A tyrosine in a surface loop, flanked by a histidine and a glutamate, gave this site its character, offering a broad aromatic ring among charged and polar neighbors. It belonged to the target, a cytochrome b5 heme-binding domain-containing protein from Mucilaginibacter, and the binder set against it was a helical minibinder of 78 residues. All structures here were computer models, and every effect on binding was predicted from them rather than measured.

Target sequence: MSELPVYTKSQLALRNGQDKPQIWVALNGIIYDVTESRLWRNGKHYEHWAGQDLTAELADAPHTETVFEKFVVVGSLG

Starting binder: SLLNKIKDKILRIVRKILFKIQKAVAKLLKALASKIKSKKKRKEAEKLIENTLIEPFYDIYIFIQDTLNKIVSALENN

Predicted complex (target, then binder):
Amino acid sequence: MSELPVYTKSQLALRNGQDKPQIWVALNGIIYDVTESRLWRNGKHYEHWAGQDLTAELADAPHTETVFEKFVVVGSLG
Amino acid sequence: SLLNKIKDKILRIVRKILFKIQKAVAKLLKALASKIKSKKKRKEAEKLIENTLIEPFYDIYIFIQDTLNKIVSALENN
Repeated sequence: MSELPVYTKSQLALRNGQDKPQIWVALNGIIYDVTESRLWRNGKHYEHWAGQDLTAELADAPHTETVFEKFVVVGSLG
Repeated sequence: SLLNKIKDKILRIVRKILFKIQKAVAKLLKALASKIKSKKKRKEAEKLIENTLIEPFYDIYIFIQDTLNKIVSALENN
């Protein structure tokens, strides 16, 4: 229970709202479940697709990763 | 299609501009929060500012995207 599951990039990629119904985003090695977010409803937020590591895109973002604190952490990216 | 590629380029520019404005608004609002002496309350206010600005700026982007989609659709169907 205290250990987070580790997912591969391939496993993360399936959670894009189309291949699987879940929508997940990885930031700084942490995977967040954003499935219920209006902002990610079509598997995408602005031109950034879910199902991938978006850490680099966070550097350009107008906010920190703390805005993701409201989302459930589902695991870490291996 | 060529028109969709142009649309995507326009939307990328729009996002970059919106991110700059969002950052500027957040910075001004955080300047007000700097007067809060409690570090805990100050950080809570900064998180609130960041979270509150997400949806309005995203909604502006989506409005522009929807408008561009209508224009592209009209040009491709006529």

In the starting model, the binder's R15 and F19 on helix 1 and Y58 and Y61 on helix 2 gathered around that tyrosine, the target's Y46. The binder's Q22 and K23 lay against the target's P62, while its I54 covered a patch formed by the target's L39, H63 and V67. Salt bridges tied the binder to the target's R38, E47, D60 and E69. This design was the initial baseline, and each round mutated the best binder found up to then.

In round 1, R15I/F19W/Y58S scored far below the baseline. The binder's R15 had paired with the target's E47 and D60, F19 had rested on the target's Y46, A61 and P62, and Y58 had lain against the target's L39, H45 and Y46. The variant had no reliable pose from which to read new contacts. Losing a charge, enlarging one ring and removing another could each have disturbed the fit.

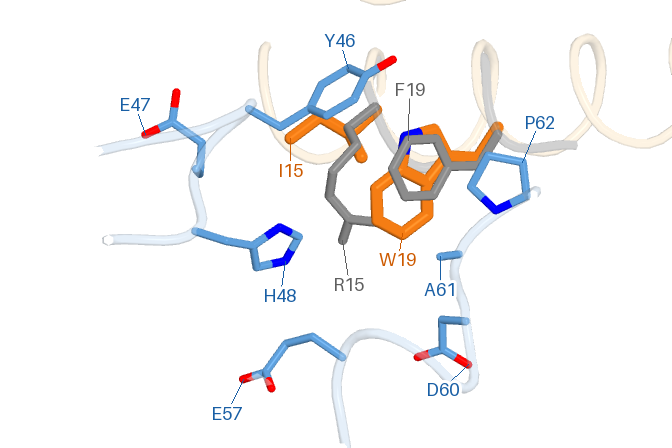
Binder mutations F19W and R15I near the target's Y46, E47, D60 and P62, with old side chains in gray, new ones in orange and target residues in blue. Only one of the repeated predictions is pictured each time, with dashes for its possible hydrogen bonds; a bond that most other predictions lack is treated as absent in the text.

Round 2 brought F19H/N51V, which was predicted to be very harmful. Histidine offered a smaller, more polar ring at binder position 19, and valine could not make the hydrogen bond that N51, on helix 2, had made to the target's K70. With the binding mode now uncertain, the two effects could not be separated.

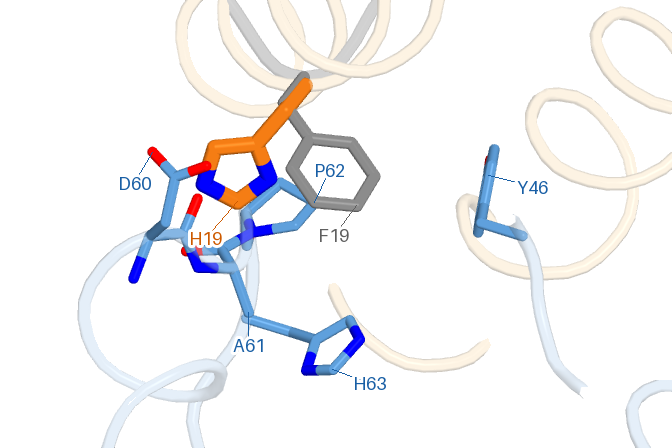
F19H overlaid on the earlier design's pose, beside the target's Y46, A61 and P62.

R12Y/R15K/E50Q, in round 3, underperformed badly in silico. The binder's R12 had only grazed the target's E47, whereas E50, on helix 2, had hydrogen-bonded to the target's T64 and leaned on its H63. No dependable complex emerged. Lysine kept the charge at binder position 15, but may have been a poor substitute for arginine's flat guanidinium group, which can span neighboring acids.

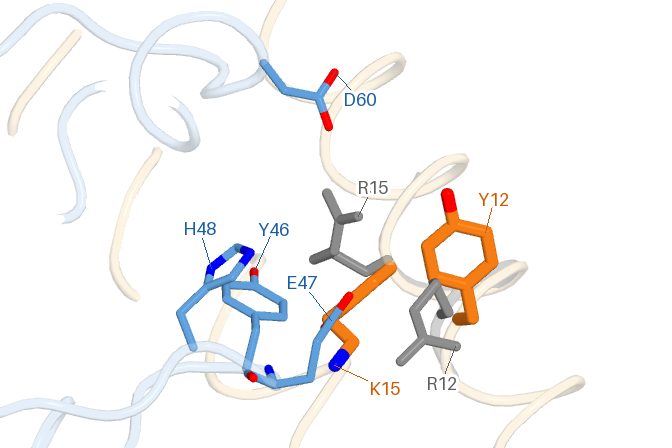
R15K and R12Y on the earlier design's pose, with the target's Y46, E47, H48 and D60.

Round 4 tested R15Y/Y58M, and the pair scored far below the baseline. Tyrosine could not replace the binder's salt bridges to the target's E47 and D60, and methionine lacked the flat face that Y58 had presented to the target's H45 and Y46. Both losses were plausible causes, though the model could not place the variant with confidence.

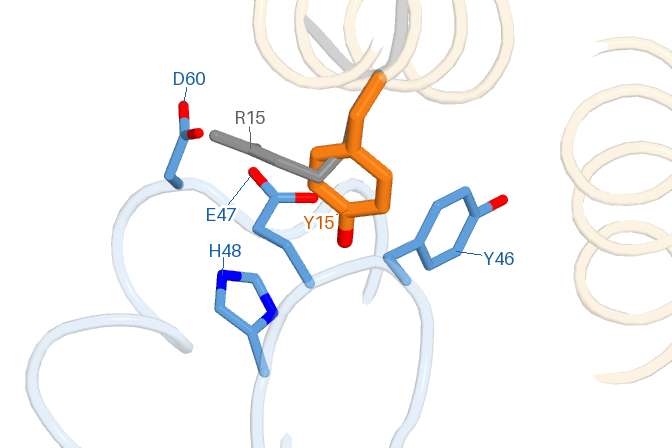
R15Y superimposed on the earlier design's pose, near the target's Y46, E47 and D60.

For F19M/N51Q/Y61F in round 5, the prediction was harmful. The mutations removed a ring from binder position 19, lengthened the amide that had reached the target's K70, and took the hydroxyl from a tyrosine lying against the target's Y46. Each was chemically modest, yet together they left the pose unresolved.

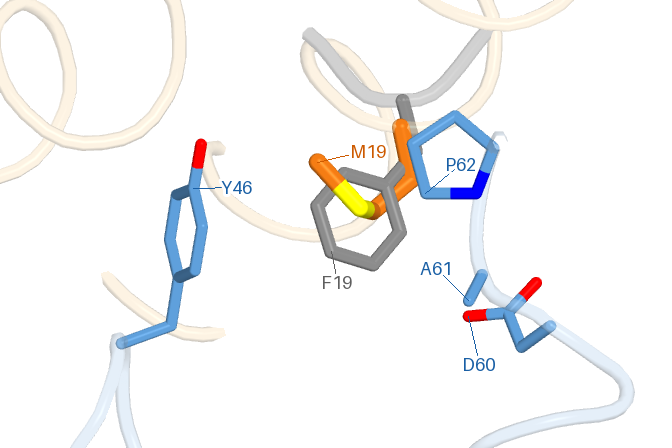
F19M placed on the earlier design's pose, facing the target's Y46, D60, A61 and P62.

In round 6, L18I/K23R outperformed the baseline in silico. On helix 1, L18 had made no lasting contact, while I18 just brushed the target's Y46. R23 did what the lysine had done, hydrogen-bonding to the backbone of the target's D60 and lying across its P62. Elsewhere, the binder's E50 gained packing against the target's T64. These small shifts hinted at better seating of the helices without singling out either mutation. Both entered the baseline.

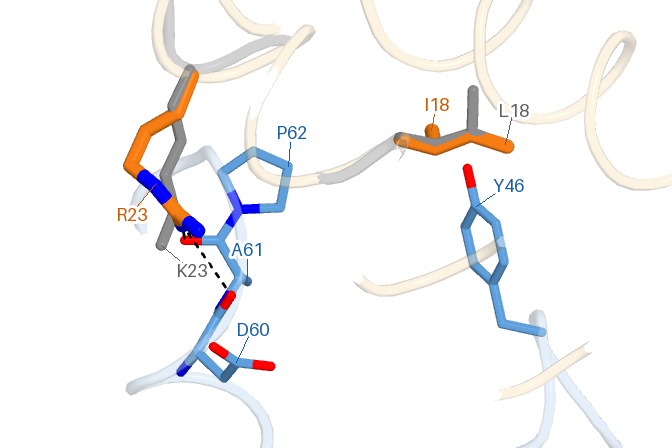
K23R and L18I with the target's Y46, D60, A61 and P62.

D59E/Y61F followed in round 7 and was predicted to be strongly harmful. The binder's D59, on helix 2, had formed a salt bridge with the target's R38, and glutamate carried the same charge one carbon farther out. No credible pose was found. Y61F had now appeared in two unfavorable variants, which cast suspicion on the missing hydroxyl, although the tyrosine had shown no hydrogen bond to the target.

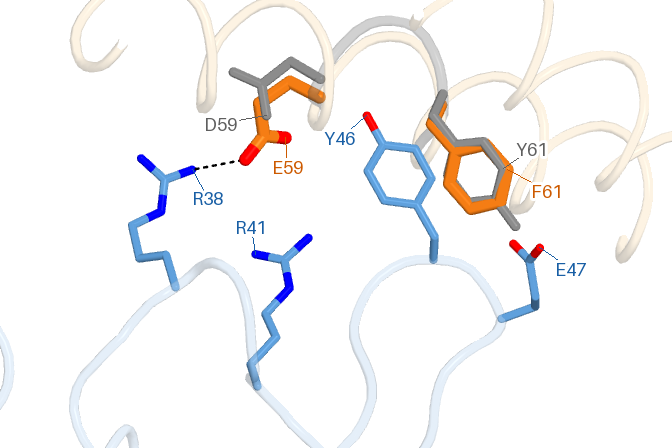
Y61F and D59E near the target's R38, R41, Y46 and E47.

Round 8, K47R/E50K/E55T, scored well below the baseline. All three positions lay on helix 2, where K47 had paired with the target's E69 and E55 with the target's R38. Arginine could in principle have kept the former bridge, but threonine could not keep the latter, and lysine reversed the charge facing the target's H63 and T64. The loss of these acids may explain why the binder no longer docked convincingly.

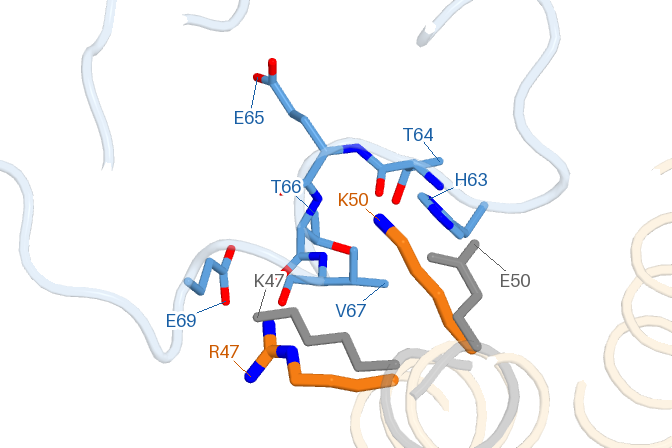
E50K and K47R laid over the earlier design's pose, by the target's H63, T64, T66 and E69.

In round 9, I18L/F19Y underperformed by a wide margin in silico. Binder position 18 returned to leucine, and a hydroxyl was added to the ring that lay against the target's Y46, D60, A61 and P62. The resulting pose was unreliable, and the old contacts did not explain so large a drop from such small changes.

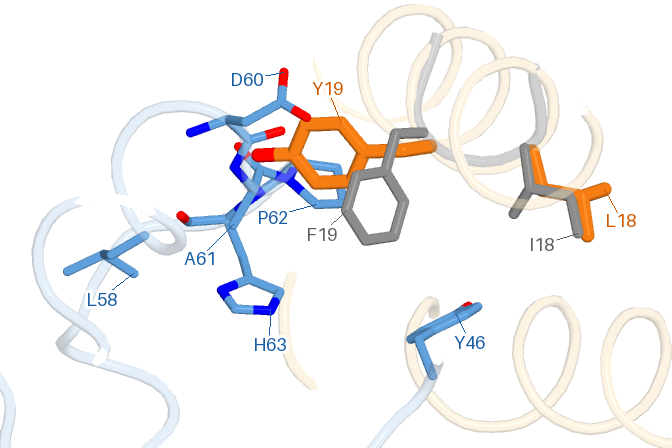
F19Y and I18L mapped onto the earlier design's pose, near the target's Y46, D60, A61 and P62.

R23K/I54A, the pair in round 10, scored below the baseline. The restored lysine kept the contacts of the binder's R23 and even added a salt bridge to the target's D60. Alanine, however, only skimmed the target's L39, where isoleucine had covered L39, H63 and V67. The binder's E55 gained contact with the target's L39, but some packing on the target's H48 and T64 was lost. The uncovered patch was the likelier cause, and the extra salt bridge did not rescue the variant.

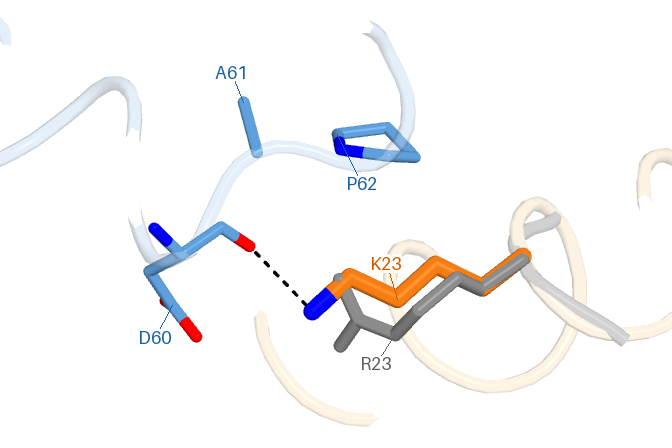
R23K beside the target's D60, A61 and P62.

Round 11 introduced R23Q/E50D, predicted to be harmless, with no real gain. The binder's Q23 stayed on the target's P62 but lost the hydrogen bond to the D60 backbone. The shorter D50 still touched the target's H63 but let go of T64, and the binder's N51 slipped off the target's V67. Those hydrogen bonds therefore seemed dispensable, at least with an acid still at binder position 50. The baseline stayed as it was.

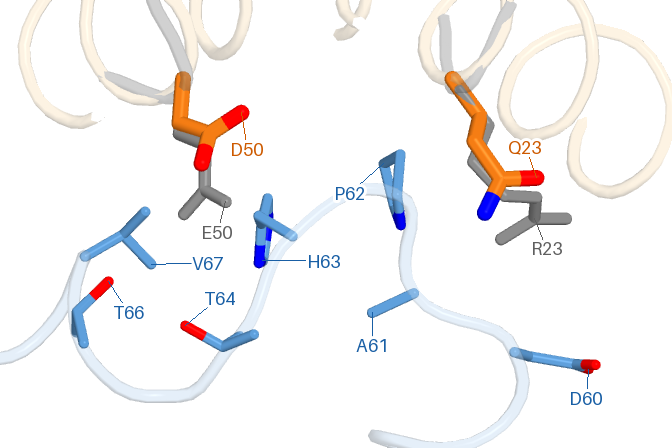
E50D and R23Q with the target's D60, P62, H63 and T64.

With F19M/K47S in round 12, the design scored far below the baseline. Serine was too short and lacked the charge to pair with the target's E69, and methionine again replaced the binder's ring beside the target's Y46 and P62. The binding mode was undetermined, but a second setback involving F19M was consistent with a preference for an aromatic residue there.

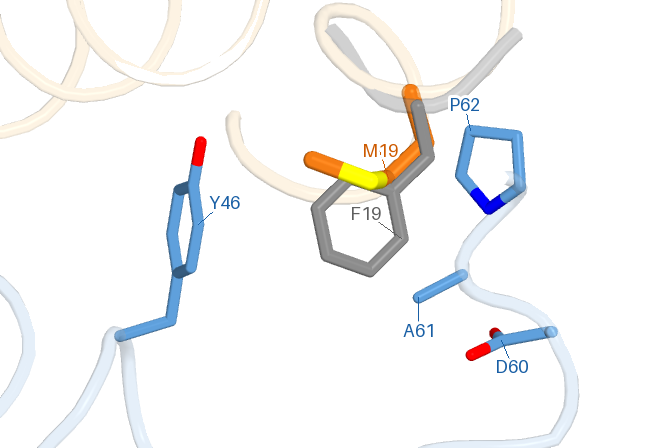
F19M next to the target's Y46, D60, A61 and P62.

In round 13, I54V/T67I was predicted to be helpful. The binder's V54 packed only against the target's V67, while its neighbor E55 settled onto the target's L39. The binder's R15 lost contact with the target's H48, and N51 lost its hydrogen bond to the target's K70. Neither residue at binder position 67 touched the target consistently, so any effect there was probably indirect. The contacts did not account for the gain, though valine, unlike alanine, preserved a branched hydrophobic group on the patch. Both mutations were carried forward.

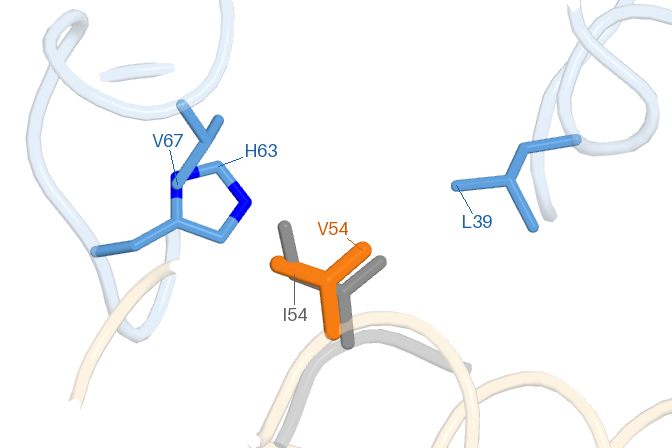
I54V against the target's L39, H63 and V67.

R15I/E50N/F57V, in round 14, underperformed severely in silico. The binder's I15 still touched the target's Y46, but the salt bridges to E47 and D60 were gone. N50 gave up the target's H63 and T64 and merely grazed T66, while binder position 57 kept its faint contact with the target's Y46. The binder's R23 also lost a hydrogen bond that it made in this baseline to the backbone of the target's A61. The missing salt bridges offered a likely explanation, in keeping with the other replacements of R15.

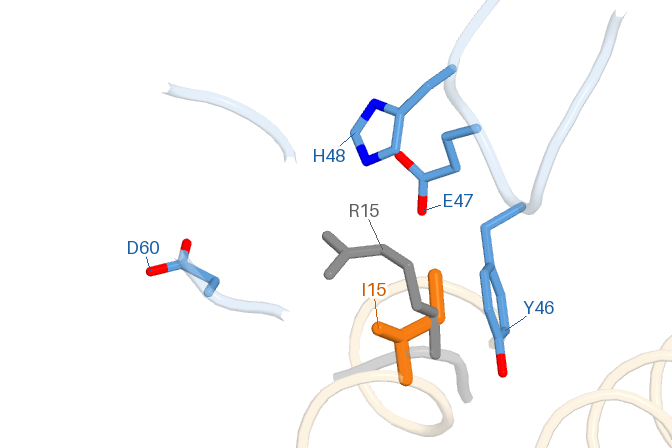
R15I near the target's Y46, E47, H48 and D60.

Round 15 combined F19A/E55Q, and the prediction was again very harmful. Alanine removed the binder's ring from between the target's Y46 and P62, and glutamine neutralized a partner of the target's R38. Helix 1 presumably lost packing as helix 2 lost a salt bridge, but no trustworthy pose was available to confirm this.

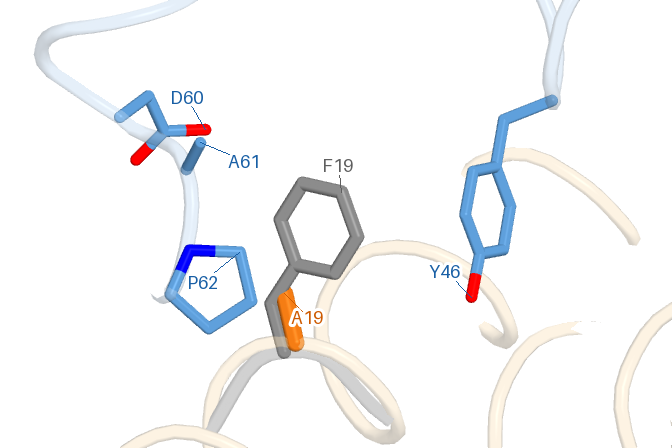
F19A set onto the earlier design's pose, with the target's Y46, D60, A61 and P62.

In round 16, F19Y/L48K/P56D scored above the baseline. The binder's Y19 kept the phenylalanine's packing and added a hydrogen bond to the target's H48. The binder's V54 spread onto the target's L39 and H63, and N51 regained the target's K70 while leaving V67. The binder's R23 and Y58 lost backbone hydrogen bonds with the target's A61 and Y46, respectively. Binder positions 48 and 56 made no steady target contact before or after, but removing a proline may have relaxed helix 2. Since F19Y had fared poorly alongside I18L, its value apparently depended on the surrounding sequence. All three mutations were kept.

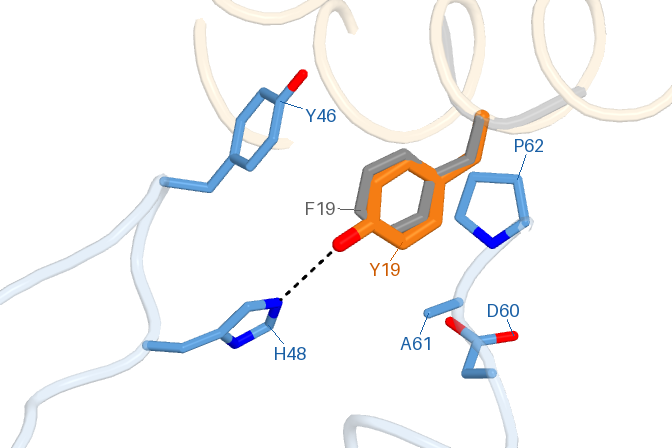
F19Y among the target's Y46, H48, D60, A61 and P62.

The best design overall thus carried L18I/F19Y/K23R/L48K/I54V/P56D/T67I. It scored far above the starting binder, and its interface was predicted with confidence.

Final binder: SLLNKIKDKILRIVRKIIYKIQRAVAKLLKALASKIKSKKKRKEAEKKIENTLVEDFYDIYIFIQDILNKIVSALENN

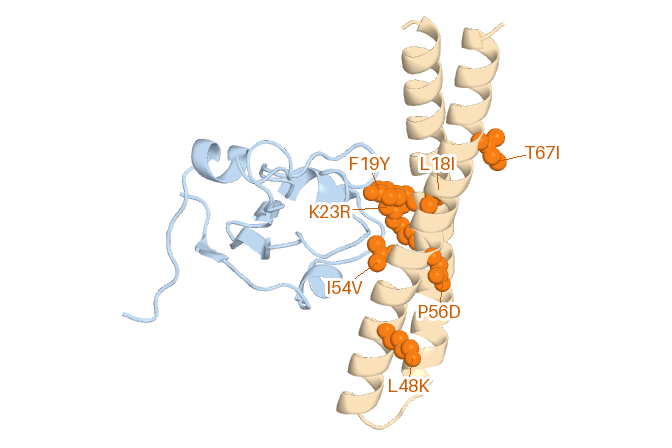
The whole final complex, with the target in pale blue, the binder in pale orange and side chains that differ from the start as orange spheres.

No mutation was tested alone, so the lessons rest on recurring patterns. The predictions favored a binder that surrounded the target's Y46, with arginine at position 15 reaching the target's E47 and D60, tyrosines at 58 and 61, and a six-membered aromatic ring at 19. Tyrosine at 19 could also reach the target's H48, and succeeded in a background that included the binder's I18. Position 54 was best filled by a branched hydrophobic residue over the target's L39, H63 and V67.

Around this core, the models favored binder acids at 55 and 59 for the target's R38, an acid at 50 beside its H63, lysine at 47 for its E69 and asparagine at 51 for its K70. Binder position 23 was more forgiving, with several long polar side chains able to lie across the target's P62. The changes to avoid, as far as the predictions went, were replacing the binder's R15, stripping the rings from 19 or 58, shrinking 54 to alanine, and neutralizing or reversing the acids on helix 2.